# Substitutions in a minibinder against a Leptospira ATP-binding protein

The target was an ATP-binding protein from Leptospira.

Target sequence: MDPKSQKTHTFPNDLSELAKVREEVRSFLGNDCGDILRGRLVFAIDEAVTNVIEHGFPDQRSSRVELKMRKNRDFWRFTITDEGIPFDPTLKKSDTWKELFETGADGGFGLRSLKKIMTVRYKRLERPARNRLTLIHSRKENDLR

Starting binder sequence: MTEAEELFQYLRERPHVLVAFVARRKKRRGDTDPAELELESKTLYDTLMDIAKDIRAAEERAQ

This is the structural model for those sequences.
Amino acid sequence: MDPKSQKTHTFPNDLSELAKVREEVRSFLGNDCGDILRGRLVFAIDEAVTNVIEHGFPDQRSSRVELKMRKNRDFWRFTITDEGIPFDPTLKKSDTWKELFETGADGGFGLRSLKKIMTVRYKRLERPARNRLTLIHSRKENDLR
Amino acid sequence: MTEAEELFQYLRERPHVLVAFVARRKKRRGDTDPAELELESKTLYDTLMDIAKDIRAAEERAQ
């Protein structure tokens, strides 16, 4: 019934590219989801790519990031591949709610929201060395309208 | 006070912390669109409300 749909967007490791990334994600989602879900998925991918760029390249070398997007009737799947240093966001230790709200800690709100919105998987690949972050949204986890 | 009650209270009393977090993120990204700030802030707030509800449900099962 629903054919597979897939699109790949490759971009420099520069935060200025995120506006285009958000546009590509919105376009890919199209009318296949409601406005609330679209906003959540765009937010989640924006947060994930931001983390890749901010943590992956401490030497500030120029590199590229690949966002592969796939949809079918069961899933929205996003795969982010980069050649940065190893960084597994699923291992980040969470601050307490008190600490987050009283200090305004960066990253803690974003990561918790990302993990709530998406199933997140990480793998460090070889040849070439790169990170692969897979984010999956299934219909059962977010079927709220 | 349970963890869920604590999070609900912070969301009720200090939503400006979330707006500030989103604004700092958007500034780092060079994105100054006010409509985007509002949308992202609401998304974060609603997501944390869902987290609080999940925590409360787990706490109720543990009792």

All structures and effects described here were computed, and none was measured in an experiment.

## 1. p.Arg28Ala

In the starting binder, which served as the first template, Arg28 of helix 2 lay against target Glu54 and formed a salt bridge with it. Its replacement by alanine was predicted to be beneficial, and the mutant became the template. Ala28 only grazed target Leu15. The salt bridge was apparently dispensable, although the contacts did not explain the gain.

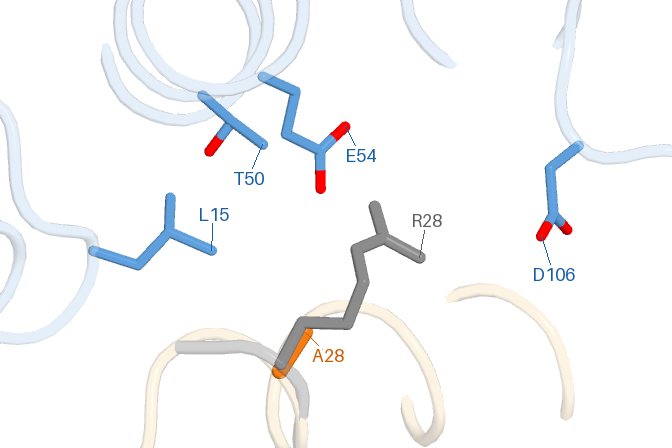
Binder p.Arg28Ala near target Leu15 and Glu54, with the old side chain in gray, the new one in orange and target residues in blue. Only one of the repeated predictions is pictured each time, with dashes for its possible hydrogen bonds; some don't hold up in repeat predictions, and the text doesn't count them.

## 2. p.Tyr10Phe, p.Leu11Ile and p.Leu48Ala

Binder Tyr10, in helix 1, rested on target Trp97, Lys98, Phe101 and Glu102 and hydrogen-bonded to the last. Its neighbor Leu11 touched target Phe101, while Leu48 in binder helix 3 met target Trp97 and Phe109.

The calculation strongly disfavored this mutant, and the template was kept. No reliable binding geometry emerged. Alanine at position 48 may have left a cavity beside the target's aromatic rings, but that substitution was not tested alone.

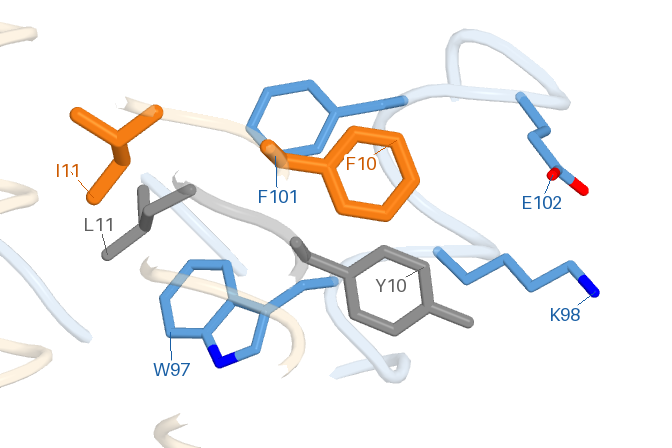
Binder p.Tyr10Phe and p.Leu11Ile with target Trp97, Lys98, Phe101 and Glu102.

## 3. p.Phe21Leu and p.Arg24His

In binder helix 2, Phe21 leaned on target Phe109, and Arg24 paired with target Asp106. The mutant was predicted to bind far more weakly and was dropped.

Leu21 still reached target Phe109, but His24 made no lasting contact. Binder Arg25 picked up target Asp106, and binder Val17 lost target Phe109. A smaller side chain at 21, the loss of charge at 24, or both may have unsettled the helix.

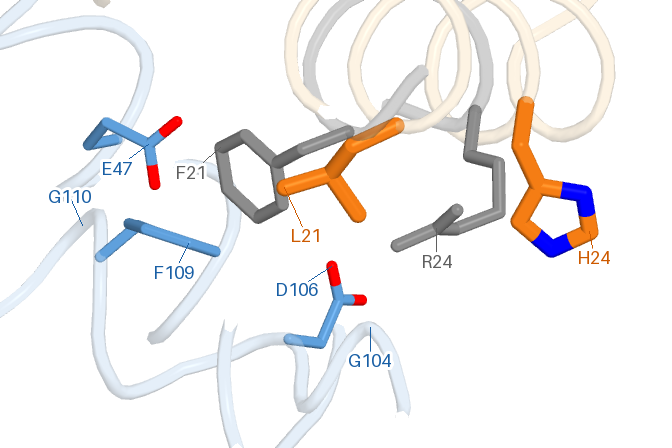
Binder p.Phe21Leu and p.Arg24His beside target Asp106 and Phe109.

## 4. p.Phe21Trp and p.Asp46Gly

Binder Phe21 contacted target Phe109, whereas Asp46 in binder helix 3 only brushed target Arg40. This pair of substitutions was favored by the calculation, and both entered the template.

Trp21 spread across target Phe43, Asp106, Phe109 and Gly110 and hydrogen-bonded to the Asp106 backbone. The backbone of binder Gly46 formed a hydrogen bond with target Arg40. An indole offers more surface than a phenyl ring and adds an NH donor, which plausibly helped, though the two effects were not separated.

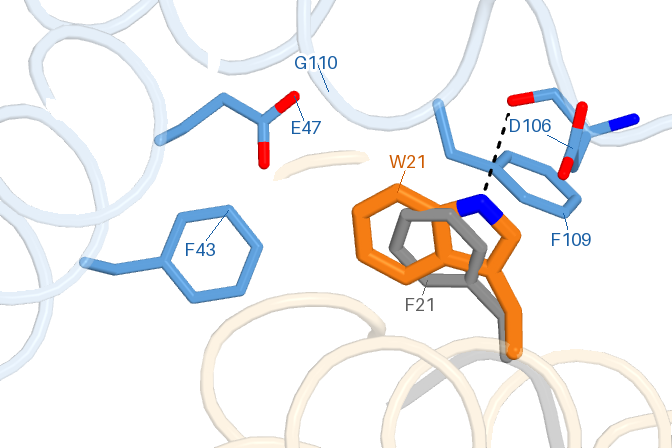
Binder p.Phe21Trp among target Phe43, Asp106, Phe109 and Gly110.

## 5. p.Ile51Val

Ile51 in binder helix 3 sat against target Trp97, Arg112 and Lys116. Shortening it to valine was predicted to be neutral, so isoleucine stayed. Val51 lost target Arg112 but held Trp97 and Lys116, suggesting that the extra methyl group contributed little.

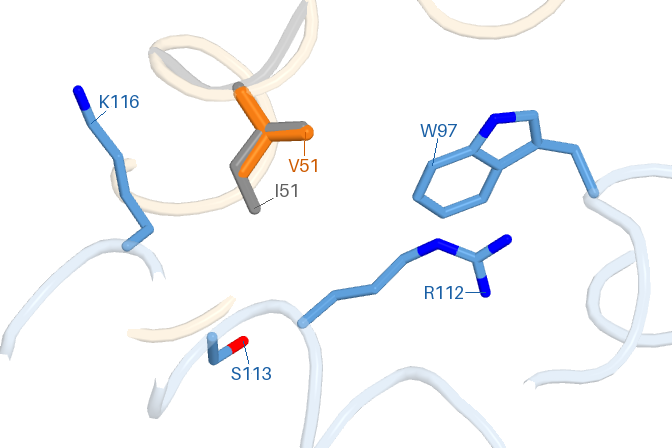
Binder p.Ile51Val with target Trp97, Arg112 and Lys116.

## 6. p.Arg14Asp, p.Thr47Asp and p.Asp50Trp

Binder Arg14, in a loop, lay on target Phe101. In binder helix 3, Thr47 fitted against target Ser113, Lys116 and Ile117, and Asp50 formed a salt bridge with target Arg40. Together the substitutions were predicted to be highly deleterious, and none was adopted.

Asp14 scarcely reached target Phe101. Asp47 bonded to target Arg40 and Ser113 but gave up the threonine's packing, while Trp50 lay on target Arg40 and Lys116. Binder Trp21 also lost target Phe43 and its hydrogen bond to Asp106. The cost of stripping water from a carboxylate at position 47 may have outweighed the new polar contacts.

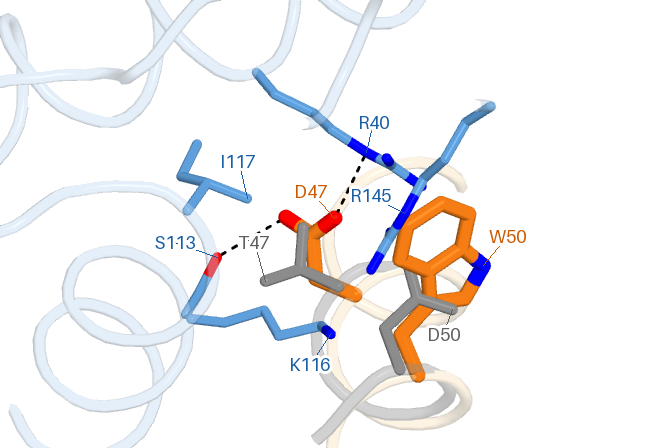
Binder p.Thr47Asp and p.Asp50Trp near target Arg40, Ser113, Lys116 and Ile117.

## 7. p.Val17Leu, p.Thr47Asp and p.Leu48Tyr

Val17 in binder helix 2 touched target Phe101 and Phe109. Binder Thr47 met target Ser113, Lys116 and Ile117, and binder Leu48 met target Trp97 and Phe109. Much weaker binding was predicted for the mutant, leaving the template unchanged.

The binder could not be placed with any certainty, so contacts offered no explanation. A charge at 47 and crowding by tyrosine at 48 were both plausible causes.

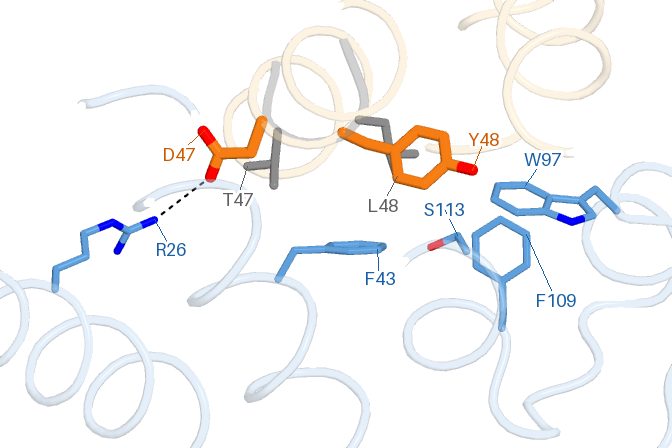
Binder p.Thr47Asp and p.Leu48Tyr near target Phe43, Trp97 and Phe109, with the old binder overlaid on the new pose.

## 8. p.Ile55Leu

Ile55, toward the end of binder helix 3, made only glancing contact with target Trp97. The calculation neither favored nor disfavored leucine, and the template was retained. Leu55 was just as marginal, probably lying too near the rim for its shape to matter.

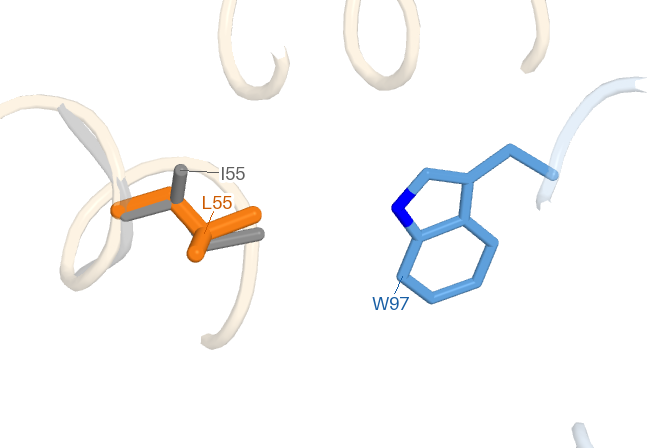
Binder p.Ile55Leu beside target Trp97.

## 9. p.Arg24Pro, p.Glu40Asp and p.Leu48Asp

In this template, binder Arg24 skimmed the target loop from Gly104 to Asp106. Binder Glu40 sat near the like charge of target Asp46, and binder Leu48 rested on target Trp97 and Phe109. The combination was heavily disfavored by the calculation and was set aside.

The modelled complex was too uncertain to assign contacts. Proline may have distorted helix 2, and aspartate at 48 would have faced aromatic rings that suit a nonpolar partner.

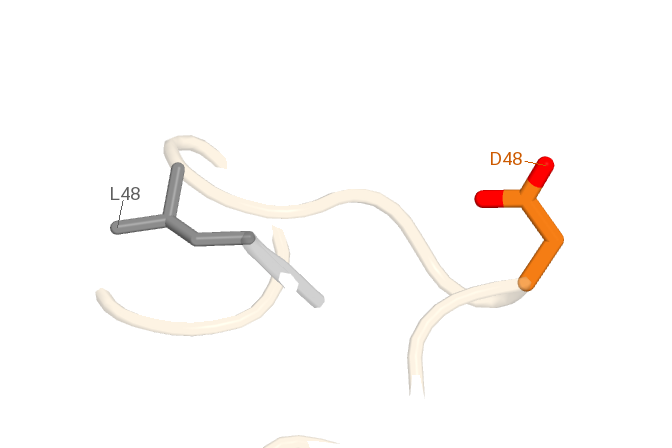
Binder p.Leu48Asp, with the old binder overlaid on the new pose and no target residue near enough to draw.

## 10. p.Leu7Ile

Leu7 in binder helix 1 spanned target Trp97 and Phe101. The isoleucine mutant was predicted to bind about as tightly as the template and was not carried forward. Ile7 touched only target Trp97; other binder residues presumably covered Phe101 well enough.

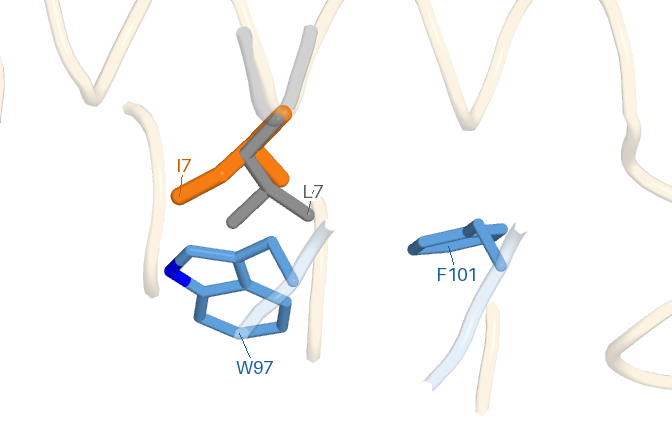
Binder p.Leu7Ile with target Trp97 and Phe101.

## 11. p.Lys26Leu, p.Arg29Gln and p.Glu40Gln

Lys26 in binder helix 2 had no stable partner on the target. Binder Arg29 touched target Leu18 and formed a salt bridge with target Asp46, but lay close to the positive target Arg22. Binder Glu40, in helix 3, faced the negative target Asp46. The mutant was predicted to bind more tightly and became the template.

Gln29 hydrogen-bonded to both target Arg22 and Asp46 and nestled against target Leu15 and Leu18. Gln40 settled on target Phe43, while Leu26 hardly reached target Arg22. New salt bridges joined binder Arg25 to target Asp46 and binder Glu36 to target Arg22. Neutral amides probably suited this patch of mixed charge by removing repulsion, although no single substitution could be credited.

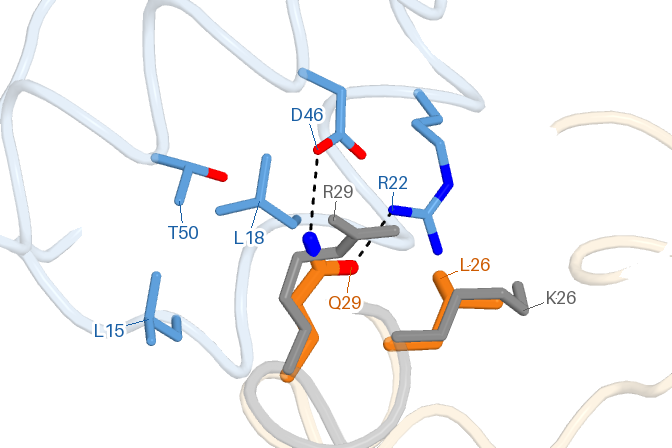
Binder p.Arg29Gln and p.Lys26Leu with target Leu15, Leu18, Arg22 and Asp46.

## 12. p.Glu3Asp, p.Ala28Thr and p.Asp31Glu

Glu3 in binder helix 1 lay against target Trp97 and hydrogen-bonded to it. Binder Ala28 grazed target Leu15, and Asp31 in a binder loop paired with target Arg22. The net effect was predicted to be neutral, and the template stood.

Asp3 lost steady contact with the target, Thr28 remained peripheral, and Glu31 preserved the salt bridge. The bond from position 3 may have been minor, or offset by a new one between binder Gln40 and target Asp46.

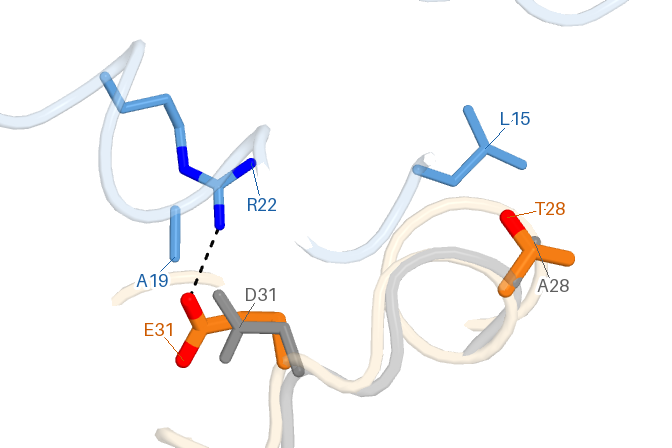
Binder p.Asp31Glu and p.Ala28Thr near target Leu15, Ala19 and Arg22.

## 13. p.Tyr10Asn and p.Thr43Tyr

Binder Tyr10 covered target Trp97, Lys98, Phe101 and Glu102, and Thr43 in binder helix 3 contacted target Arg40 and Phe43. The calculation disfavored the mutant, which was discarded.

Asn10 retained only target Phe101, and Tyr43 lay on target Gly39 and Arg40, no longer meeting Phe43. Binder Trp21 and Thr47 also lost their hydrogen bonds to the target. Poorer coverage of the target's aromatic rings at either site could have been responsible.

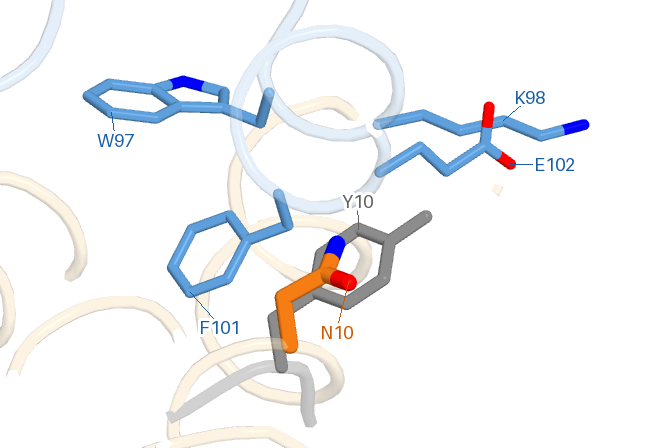
Binder p.Tyr10Asn with target Trp97, Lys98, Phe101 and Glu102.

## 14. p.Asp50Trp

Binder Asp50 formed a salt bridge with target Arg40. On its own, tryptophan here was predicted to be neutral, and it was not adopted.

Trp50 lay across target Arg40, Lys116 and Ile117, while binder Gly46 and Thr47 lost their hydrogen bonds to that arginine. Added packing seemed to balance the lost polar contacts. This pointed to p.Arg14Asp or p.Thr47Asp as the likelier liability in mutant 6, albeit on a different template.

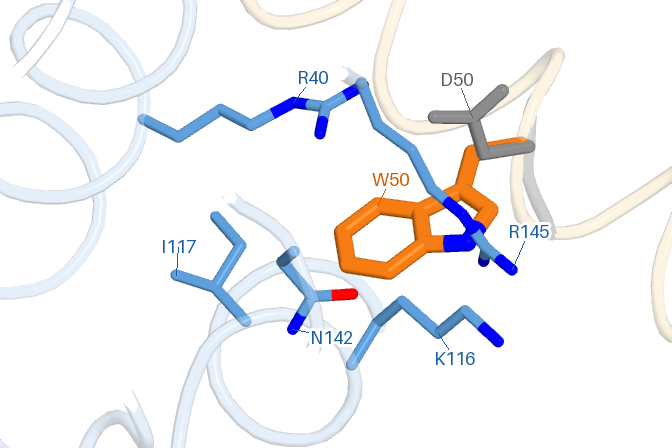
Binder p.Asp50Trp beside target Arg40, Lys116 and Ile117.

## 15. p.Tyr10Phe

Binder Tyr10 hydrogen-bonded to target Glu102 and rested on it and on target Trp97, Lys98 and Phe101. Removing the hydroxyl left predicted binding essentially unchanged, so the template remained.

Phe10 kept all those packing partners without the hydrogen bond, implying that nonpolar bulk mattered more. By inference, the loss in mutant 2 more likely involved p.Leu48Ala or p.Leu11Ile.

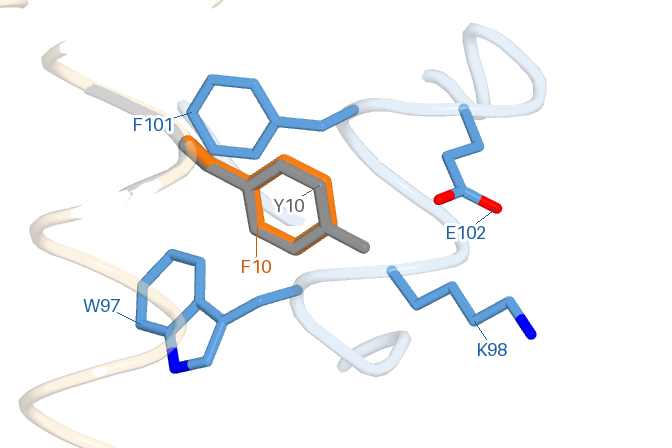
Binder p.Tyr10Phe against target Trp97, Lys98, Phe101 and Glu102.

## 16. p.Val17Ile, p.Leu18His and p.Leu44Ala

Val17 and Leu18 in binder helix 2 both touched target Phe101 and Phe109, and Leu44 in binder helix 3 met target Phe43 and Phe109. These substitutions were predicted to be deleterious as a group and were not kept.

Ile17 reached only target Phe101, His18 had no persistent contact, and Ala44 retained both partners with a smaller side chain. Thinner hydrophobic cover over target Phe109 was a likely cause, for which a new salt bridge from binder Arg14 to target Glu102 apparently did not compensate.

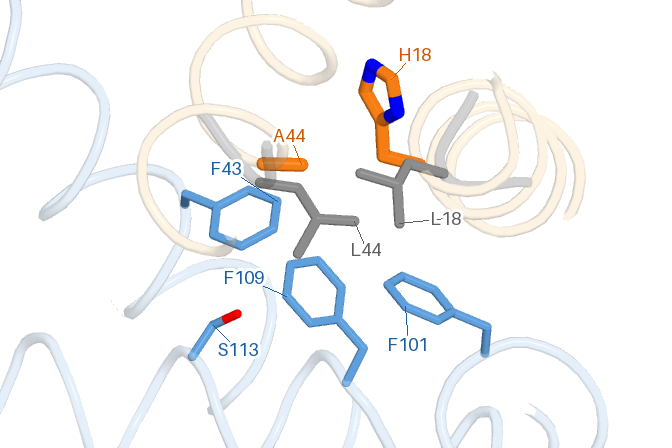
Binder p.Leu44Ala and p.Leu18His among target Phe43, Phe101 and Phe109.

## 17. p.Tyr10Leu, p.Ala28Lys and p.Thr47Val

Binder Tyr10 lay on target Trp97, Lys98, Phe101 and Glu102, and binder Ala28 brushed target Leu15. Binder Thr47 hydrogen-bonded to target Arg40 and fitted against target Ser113, Lys116 and Ile117. The calculation showed no clear preference, and the template was kept.

Leu10 still covered target Trp97 and Phe101, and Lys28 restored a salt bridge to target Glu54. Val47, similar in shape to threonine, preserved the packing and touched target Arg40 without a hydrogen bond. Nonpolar contact therefore seemed sufficient at 10 and 47, though opposing effects could have cancelled.

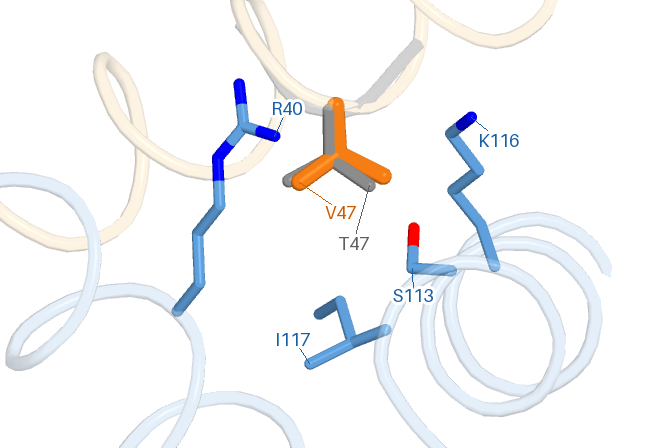
Binder p.Thr47Val with target Arg40, Ser113, Lys116 and Ile117.

## The final design and what the predictions favored

Mutant 11 was the best design and was predicted to bind far more tightly than the start. It carried p.Phe21Trp, p.Lys26Leu, p.Arg28Ala, p.Arg29Gln, p.Glu40Gln and p.Asp46Gly, and its interface was modelled with confidence.

Final binder sequence: MTEAEELFQYLRERPHVLVAWVARRLKAQGDTDPAELELQSKTLYGTLMDIAKDIRAAEERAQ

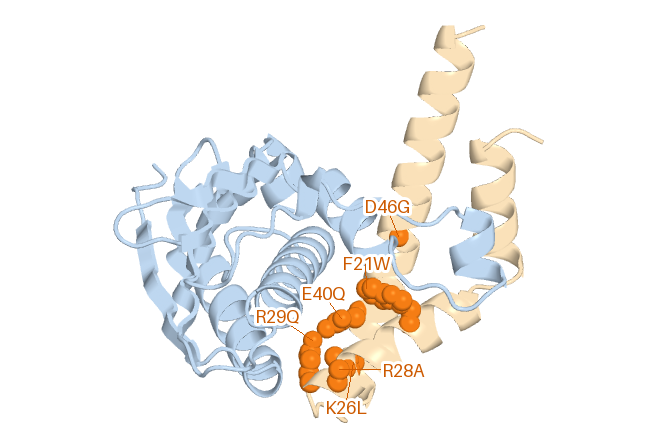
The final complex, with the target in pale blue, the binder in pale orange and side chains that differ from the start as orange spheres.

The predictions favored continuous hydrophobic cover over target Phe43, Trp97, Phe101 and Phe109, supplied by binder positions 7, 10, 17, 18, 21, 44, 48 and 51. The preferred designs had tryptophan at 21, valine at 17 and leucine at 18, 44 and 48. Position 10 accepted tyrosine, phenylalanine or leucine, and 7 and 51 tolerated similar aliphatic residues.

Near target Arg22 and Asp46, the favored combination placed neutral glutamines at binder positions 29 and 40, with salt bridges from binder Arg25, Asp31 and Glu36. Binder position 47 suited a small branched residue, threonine or valine, while 28 and 50 needed no salt bridge.

The features to avoid were inferred from mutants with several substitutions. They were small or polar residues in the hydrophobic patch, leucine at 21, tyrosine at 43 or 48, aspartate at 14 or 47, proline within helix 2, and like charges facing each other across the interface.